# Fitting a nanobody to a GDSL-type esterase

A phenylalanine on a short N-terminal stretch of helix is the landmark of this site, a patch of helices and loops on a GDSL-type esterase/lipase family protein from Actinomycetes.

Target sequence: RYGNSFDKTIRTKTYPAIVKSLRAVHKKAPHARVAILTYPWILPKKTGCFPSMPVAKGDVPYLRNEQATLNSAVVRAAKKTHSVAVNLNGVSNGHDACKKAGVRWIEPVIGGSNPVIVHPNPLGERRMAKQAEKVLHLH

Starting nanobody: EVQLVESGGGLVQAGGSLGLSCSASGLIFSVYAMGWYRQAPGKQREFVARIWGDSYTYYADTVKGRFTISRDNAKNTVYLQMNSLKPEDTAVYYCSSQHLLLPPYWGQGTLVTVSS

Here is the predicted structure of the unmutated complex.
């Protein structure tokens, strides 16, 4: 029941938009390899860290599953458009925003004025880049 | 489909009070942070207040102590109680919803005019 509205949004809006964007990149740069990354895990599987991540305890597993759905759509869109998917589900496990400084890849969200509130930190950016290099076989 | 509908705007005299509400549909309300933003003529949209979860709130300094954000999860509604209103509070007020994984949704806005 939780996933009905979100799953529908991913299927009917988010996935088609990703496909369209990847096709546009291919059209504009037809000789480039095109890659898209999933997002690192934002939340752990079970136990959150209210209020640093202001998500109720019962909602943490639900939101974790929602991200799995979103990341799956990214991977499927990459496949459909002959793009490379850099899937971060494995490597980002254990690095969500509820982990300690030096371990987490995403900073906890607690306040601020920006309506878009989730950002990888410098460690996260480096590790995401490392995974992209690995998947693309870059040296 | 997600819809956010603001109501309660109008004309009020300086020093007065006004309550805004925003009705949400098409989303699992409890997992969204809900917020209010405002845009005065000729200015950029600015943050007013946000409420996370049950009652964790955050306010812009310009409204702290005068405005109160609250929510009723049973009614899928977020509220903004505005007290001690000033002409500087004149703006179109927008309801927003923020999911950790999605871009924010926005309402169409409701006009608040505070006269001297």
């Amino acid at each position: 029941r939780y996933g009905n509205s979100f799953d529908k949004t991913i299927r009917t809006k988010t996935y088609p938009a990703i496909v369209k964007s990847l096709r546009a990149v291919h059209k504009k740069a037809p000789h480039a390899r095109v890659a898209i990354l999933t997002y690192p895990w934002i939340l752990p599987k079970k136990t959150g860290c209210f209020p640093s991540m202001p998500v109720a305890k019962g909602d943490v597993p639900y939101l974790r599953n929602e991200q799995a759905t979103l990341n799956s759509a990214v991977v499927r869109a990459a496949k459909k458009t002959h793009s490379v998917a850099v899937n971060l589900n494995g490597v980002s496990n254990g690095h969500d925003a509820c982990k300690k400084a030096g371990v987490r890849w995403i900073e906890p969200v607690i306040g601020g004025s920006n309506p878009v509130i989730v950002h990888p930190n410098p460690l996260g950016e480096r590790r995401m880049a490392k995974q992209a290099e690995k998947v693309l076989h870059l040296h | 489909e997600v819809q956010l509908v603001e109501s309660g705007g109008g004309l009020v005299q300086a020093g007065g009070s006004l309550g805004l509400s925003c009705s949400a549909s098409g989303l699992i309300f409890s997992v969204y942070a809900m917020g209010w933003y405002r845009q005065a003529p000729g200015k950029q949209r600015e943050f007013v207040a946000r409420i996370w979860g049950d009652s964790y709130t955050y306010y812009a300094d310009t409204v702290k102590g005068r405005f109160t954000i609250s929510r009723d999860n049973a009614k899928n509604t977020v509220y903004l109680q505005m007290n001690s209103l000033k002409p500087e509070d004149t703006a179109v007020y927008y309801c927003s919803s923020q999911h950790l994984l999605l871009p924010p949704y926005w309402g169409q806005g409701t006009l608040v005019t505070v006269s001297s």

All structures and effects on binding described here are computed, not measured. Numbering is sequential along each chain, with no antibody scheme applied. Each step is compared with the parent sequence, meaning the best design so far, and replacements carry forward only where stated.

## 1. Ile28→Val/Arg50→Tyr

The binder's Ile28, in CDR1, rests against target Tyr2 and Tyr62, while Arg50 in CDR2 hydrogen-bonds to the backbone of target Gly112. With both replaced, predicted affinity decreases.

The variant cannot be placed reliably. Valine has less reach and tyrosine may not reproduce arginine's hydrogen bond, so either could be responsible.

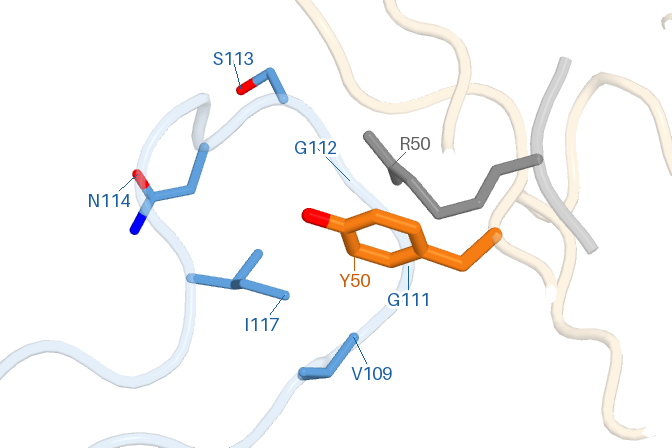
Arg50→Tyr, with the old side chain gray, the new one orange and target residues, including Gly112, Ser113 and Asn114, blue. Only one of the repeated predictions is pictured each time, with dashes for its possible hydrogen bonds; some don't hold up in repeat predictions, and the text doesn't count them.

## 2. Tyr56→Glu

Tyr56 in CDR2 lies against target Pro51 and Ile110. The glutamate variant is expected to be a weaker binder.

Its contacts are uncertain, but a carboxylate is probably a poor substitute for an aromatic ring beside these nonpolar residues.

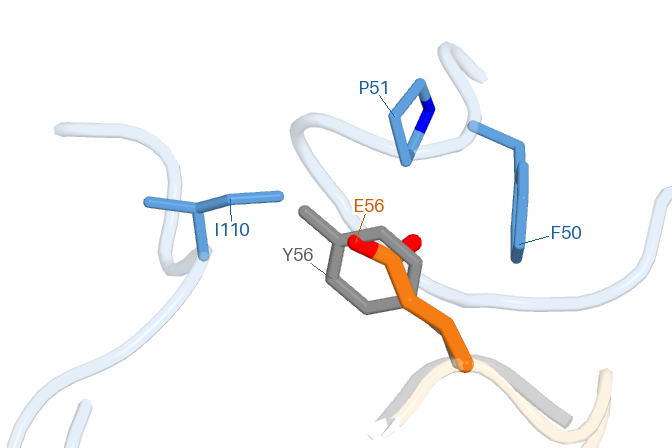
Tyr56→Glu laid onto the parent's pose, near target Phe50, Pro51 and Ile110.

## 3. Leu100→Ile/Pro104→Phe

In CDR3, Leu100 contacts target Ile117 and Val118, and Pro104 only grazes target Pro115. This pair comes out behind in the prediction.

No dependable binding geometry emerges. Isoleucine branches closer to the backbone than leucine, and removing proline frees the loop, so either might disturb the shape of CDR3.

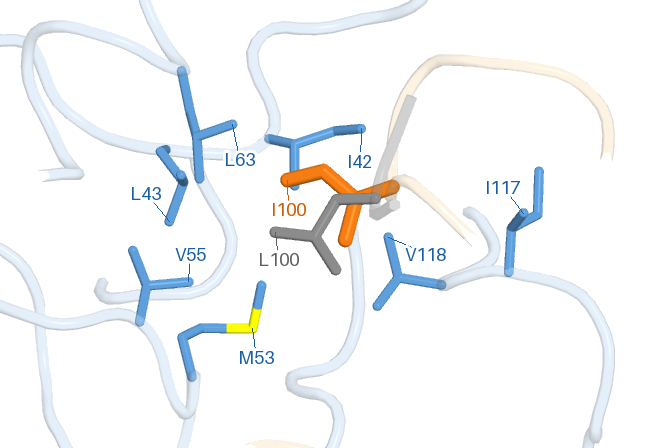
Leu100→Ile among target residues including Ile42, Leu43, Ile117 and Val118.

## 4. Ile28→His

This time the binder's Ile28, beside target Tyr2 and Tyr62, is replaced alone. The modelled interaction gets stronger, and His28 enters the parent sequence.

Histidine keeps both tyrosine contacts. Binder Ser30 gains a hydrogen bond to target Asp59, and binder Val31 and Leu101 reach target Leu63 and Leu70 respectively. Framework Tyr37 and Trp106 lose their packing against target Pro115. A flat, polar ring may let the nanobody settle more closely against the helix.

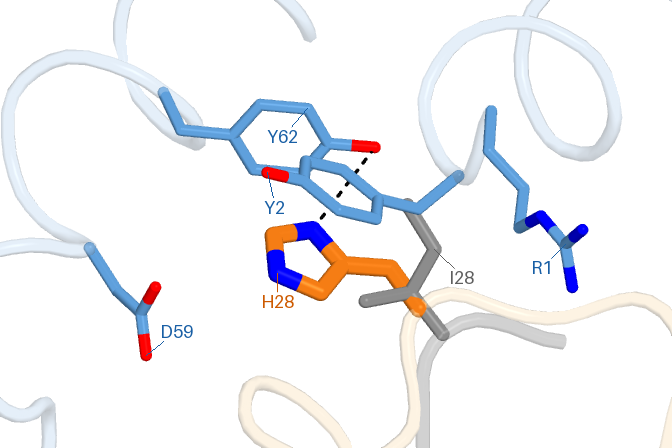
Ile28→His beside target Arg1, Tyr2, Asp59 and Tyr62.

## 5. Val31→Gly

Val31 in CDR1 nestles against target Asp59, Tyr62 and Leu63. Predicted affinity decreases sharply without its side chain.

The resulting pose is uncertain. Glycine probably leaves a gap against the helix and may also loosen CDR1.

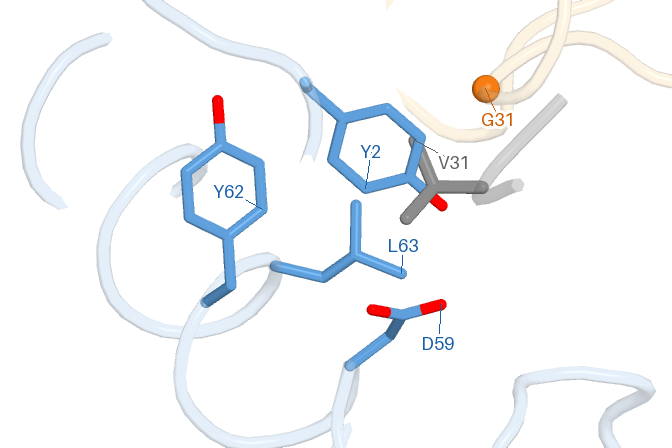
Val31→Gly facing target Tyr2, Asp59, Tyr62 and Leu63.

## 6. His28→Lys/Gln98→Gly

Binder His28 touches target Tyr2 and Tyr62, while Gln98 in CDR3 leans on target Pro115 and hydrogen-bonds to its backbone. Predicted affinity is about unchanged, so the parent sequence stays.

Lys28 retains only Tyr62, and Gly98 just brushes target Val116. The hydrogen bond from binder Ser30 to target Asp59 disappears, but binder Arg50 finds the backbone of target Asn114 and binder Leu100 meets target Leu43. Gains and losses like these may cancel.

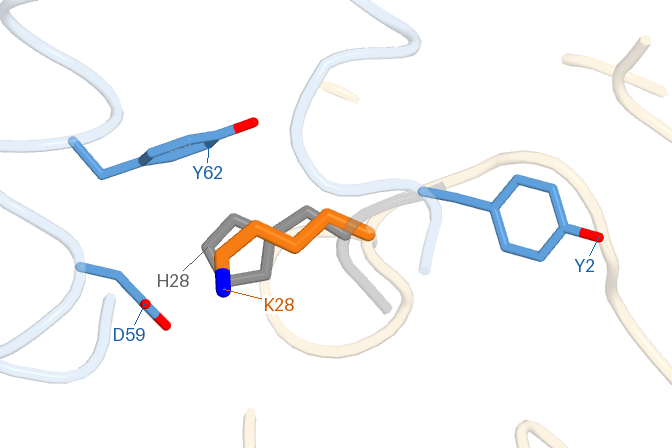
His28→Lys near target Tyr2, Asp59 and Tyr62.

## 7. Gly53→Asn/Leu100→Tyr/Leu102→Arg

Gly53 in CDR2 skims target Pro54. In the current parent, CDR3's Leu100 contacts target Ile42 and Ile117, and its Leu102 covers target Phe6 and Thr9. The combination is expected to hurt badly.

There is no trustworthy pose to inspect. Putting larger, more polar side chains in place of both leucines plausibly spoils hydrophobic packing, although Asn53 could contribute too.

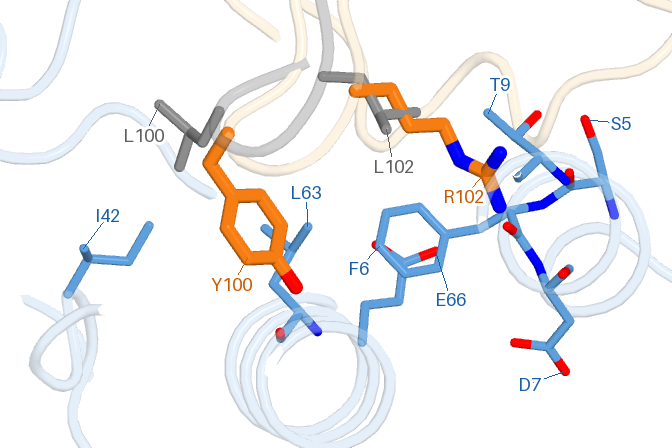
Leu100→Tyr/Leu102→Arg laid onto the parent's pose, with target residues including Phe6, Thr9, Ile42 and Leu63.

## 8. Tyr58→Phe/Leu100→Gly

Tyr58 in CDR2 lies along target Gly111 and Gly112, and binder Leu100 meets target Ile42 and Ile117. The variant comes out far behind in the prediction.

Its placement is unresolved. Losing the whole leucine side chain seems a likelier cause than losing a hydroxyl, but this step does not separate them.

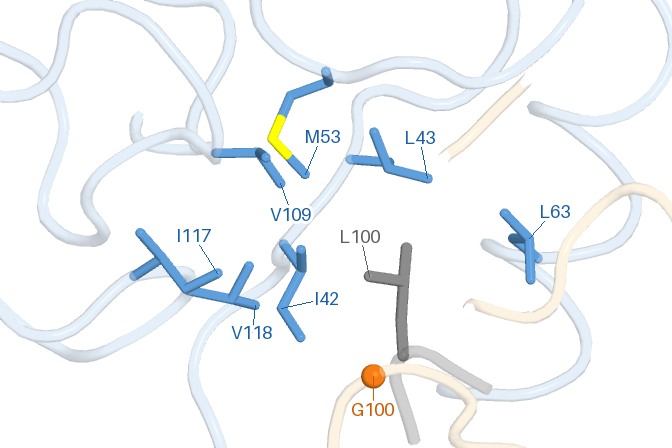
Leu100→Gly amid target residues including Ile42, Leu43, Met53 and Ile117.

## 9. His99→Tyr/Leu100→Phe

His99 in CDR3 touches target Phe6 and Leu63 and hydrogen-bonds to target Glu66. Its neighbour Leu100 sits against target Ile42 and Ile117. The modelled interaction gets much weaker.

The new contacts cannot be assigned with confidence. Adjacent bulky rings may overcrowd the site, and tyrosine may be too long to preserve the Glu66 bond.

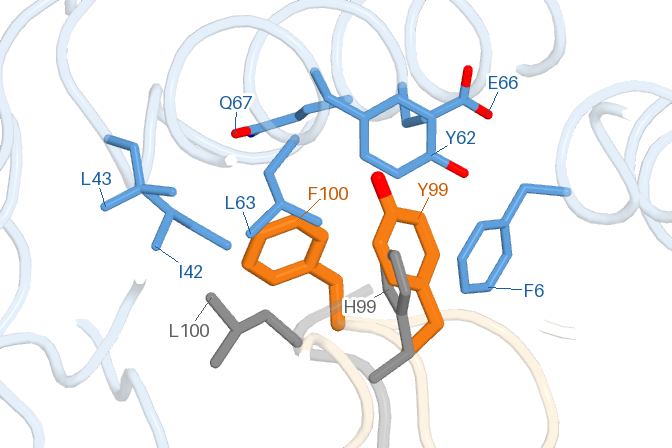
His99→Tyr/Leu100→Phe with target residues including Phe6, Ile42, Leu63 and Glu66.

## 10. His28→Lys/Val31→Thr/Trp52→Ala

Binder His28 contacts target Tyr2 and Tyr62, and binder Val31 contacts target Asp59, Tyr62 and Leu63. Trp52 in CDR2 spans target Pro54 and Ile117. This design is expected to be a far weaker binder.

No clear pose is found. Since Lys28 appears tolerated in step 6, suspicion falls on the lost tryptophan ring, the added polarity at position 31, or both.

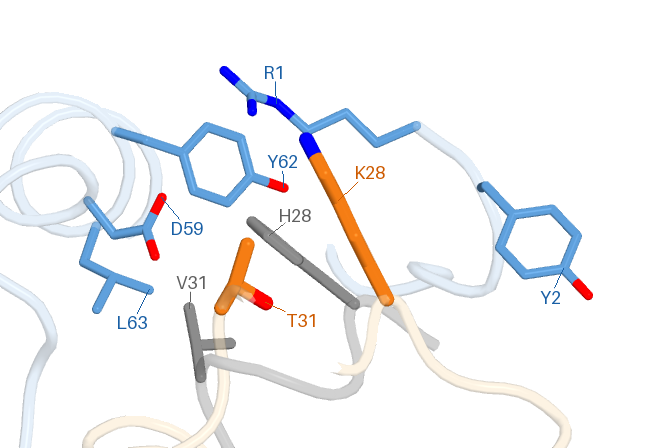
His28→Lys/Val31→Thr near target Arg1, Tyr2, Asp59, Tyr62 and Leu63.

## 11. Gly53→Ala/Leu101→Tyr

Binder Gly53 makes marginal contact with target Pro54, while Leu101 in CDR3 sits among target Phe6, Glu66, Gln67 and Leu70. Predicted affinity increases, and both replacements are kept.

Tyr101 holds on to Phe6, Glu66 and Gln67, gives up Leu70, and adds target Ile42 and Leu63, with a hydrogen bond to the Leu63 backbone. Ala53 only brushes target Phe50, Pro54 and Ala56. Tyrosine's combination of packing surface and polar tip is the likelier explanation, though neither replacement is tested alone.

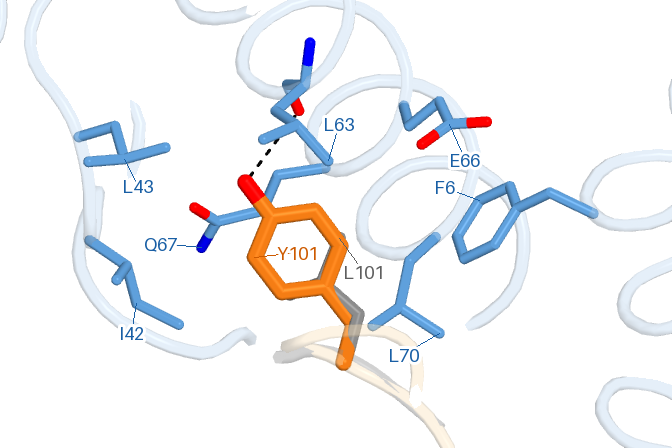
Leu101→Tyr among target residues including Phe6, Ile42, Leu63, Glu66 and Gln67.

## 12. Asp54→Glu/Tyr58→Val

In CDR2, Asp54 has no consistent partner and Tyr58 rests on target Gly112. Together the replacements are expected to help, and they join the parent sequence.

Glu54 reaches target Phe50 and Ala56, whereas Val58 makes no lasting contact. Binder Ala53 now sits against target Val55 and Ala56, and binder Arg50 meets target Val116, while binder Phe47 and Gln98 lose packing with target Ser113 and Pro115. Glutamate's extra methylene, perhaps aided by a smaller residue at 58, may seat CDR2 better on the Phe50 loop.

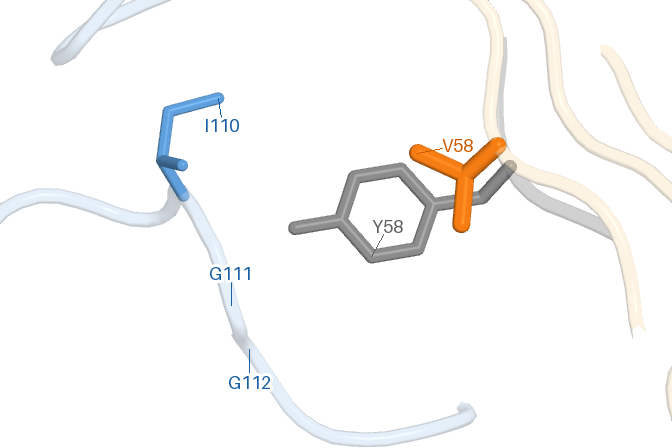
Tyr58→Val opposite target Ile110, Gly111 and Gly112.

## 13. Gly26→Thr/Leu27→Asp/His28→Arg

In CDR1, the Gly26 backbone hydrogen-bonds to target Ser5, which Leu27 touches lightly. His28 both lies against and hydrogen-bonds to target Tyr62. The trio comes out ahead in the prediction and is carried forward.

Arg28 still lies along Tyr62, and it adds a salt bridge to target Asp59 and a hydrogen bond to the backbone of target Gly58. Asp27 bonds to the Ser5 backbone, while Thr26 merely grazes that residue. Elsewhere, binder Glu1 bonds to target Thr9, binder Leu100 gains target Leu43 and Met53, and binder His99 loses target Leu63. Better polar pairing is a plausible reason, with credit belonging to the set.

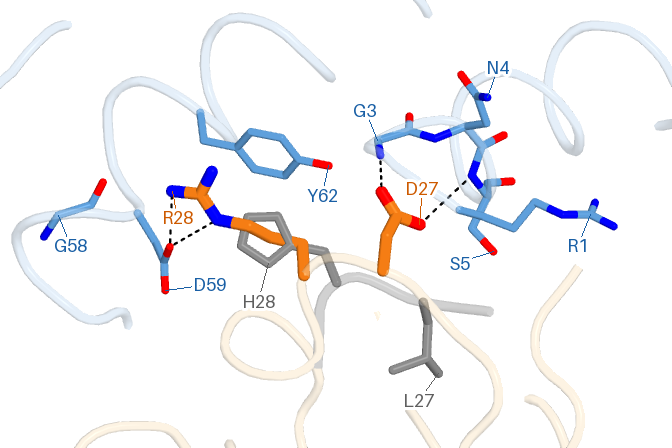
Leu27→Asp/His28→Arg with target residues including Ser5, Gly58, Asp59 and Tyr62.

## 14. His99→Ile/Pro104→Phe

Binder His99 contacts target Phe6 and hydrogen-bonds to target Glu66, and binder Pro104 scarcely reaches target Pro115. The modelled interaction gets weaker.

Ile99 meets target Phe6 and Leu63, and Phe104 meets target Ile117. However, the nanobody shifts, and its Leu100 leaves target Leu43 and Met53. The added nonpolar contacts apparently do not repay that loss and the missing Glu66 bond.

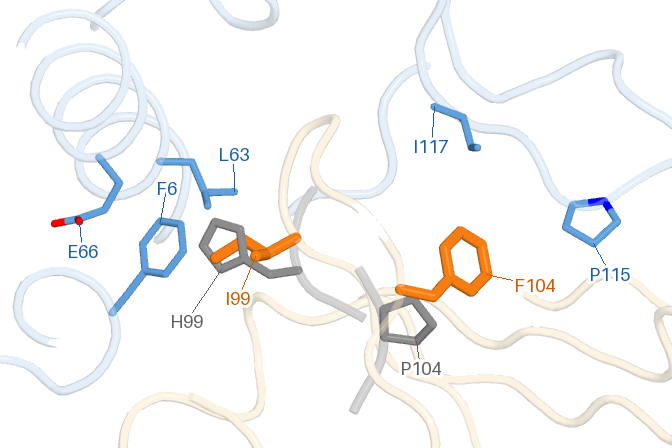
His99→Ile/Pro104→Phe near target Phe6, Leu63, Glu66, Pro115 and Ile117.

## 15. Asp27→Glu/Leu102→Glu

Binder Asp27 bonds to the backbone of target Ser5, and binder Leu102 lies over target Phe6 and Thr9. With glutamate at both positions, predicted affinity decreases.

Glu27 loses the hydrogen bond and only skims target Asn4 and Ser5. Glu102 keeps Phe6 but not Thr9. The first may be too long for the backbone bond, while the second puts charge against a nonpolar ring.

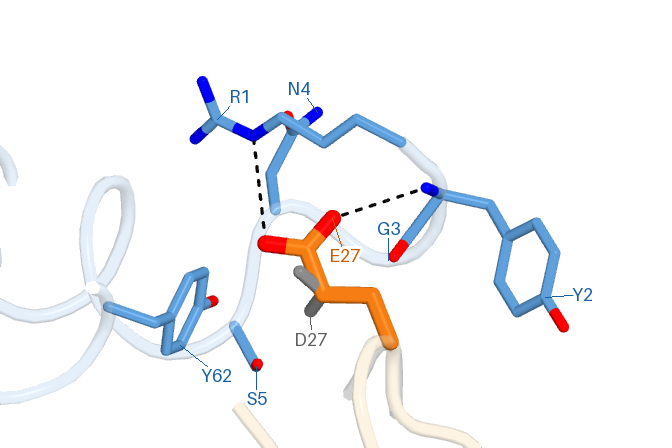
Asp27→Glu beside target residues including Gly3, Asn4 and Ser5.

## 16. Tyr101→Arg

Binder Tyr101 is surrounded by target Phe6, Ile42, Leu63, Glu66 and Gln67, and bonds to the Leu63 backbone. The arginine variant is expected to be a much weaker binder.

Arg101 contacts only target Tyr39 and Ile42, and forms no salt bridge with Glu66. A flexible, charged chain probably cannot stand in for the ring and its well-placed hydroxyl.

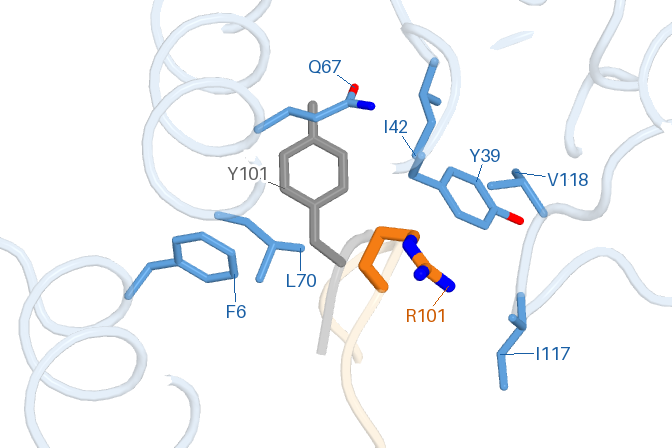
Tyr101→Arg among target residues including Phe6, Tyr39, Ile42 and Gln67.

## What this target wants from a binder

The best design is the one from step 13, which comes out far ahead of the start in the prediction and has a confidently modelled interface. It carries Gly26→Thr/Leu27→Asp/Ile28→Arg/Gly53→Ala/Asp54→Glu/Tyr58→Val/Leu101→Tyr.

Final sequence: EVQLVESGGGLVQAGGSLGLSCSASTDRFSVYAMGWYRQAPGKQREFVARIWAESYTVYADTVKGRFTISRDNAKNTVYLQMNSLKPEDTAVYYCSSQHLYLPPYWGQGTLVTVSS

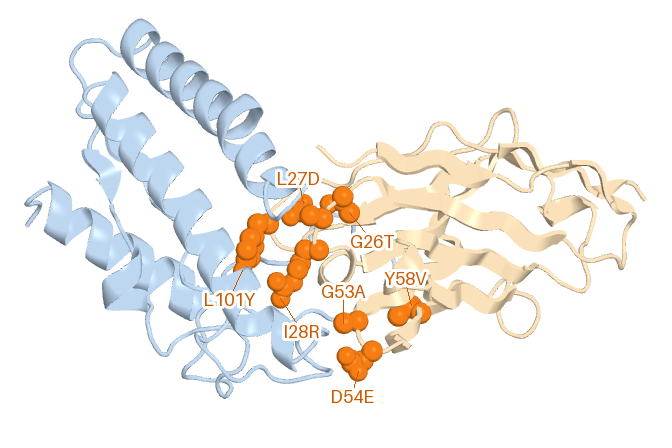
The final complex, with the target pale blue, the binder pale orange and side chains that differ from the start as orange spheres.

The predictions favor a largely hydrophobic CDR3 around target Phe6, Ile42 and Leu63, anchored by tyrosine at binder position 101. Histidine at 99 supplies a bond to target Glu66, and leucines at 100 and 102 supply packing, although the evidence for these three comes only from combined replacements.

In CDR1, they favor a compact nonpolar Val31 against the helix, supported by polar pairing: Arg28 and Ser30 with target Asp59, and a short Asp27 with the backbone of target Ser5. In CDR2, they favor aromatic Trp52 and Tyr56, with Ala53 and Glu54 between them, along the target loop from Phe50 to Ala56.

The clearest things to avoid, each tested alone, are glycine at binder position 31, glutamate at 56 and arginine at 101. Every variant that replaces binder Leu100 also falls behind in the prediction, so leucine remains the safest choice there.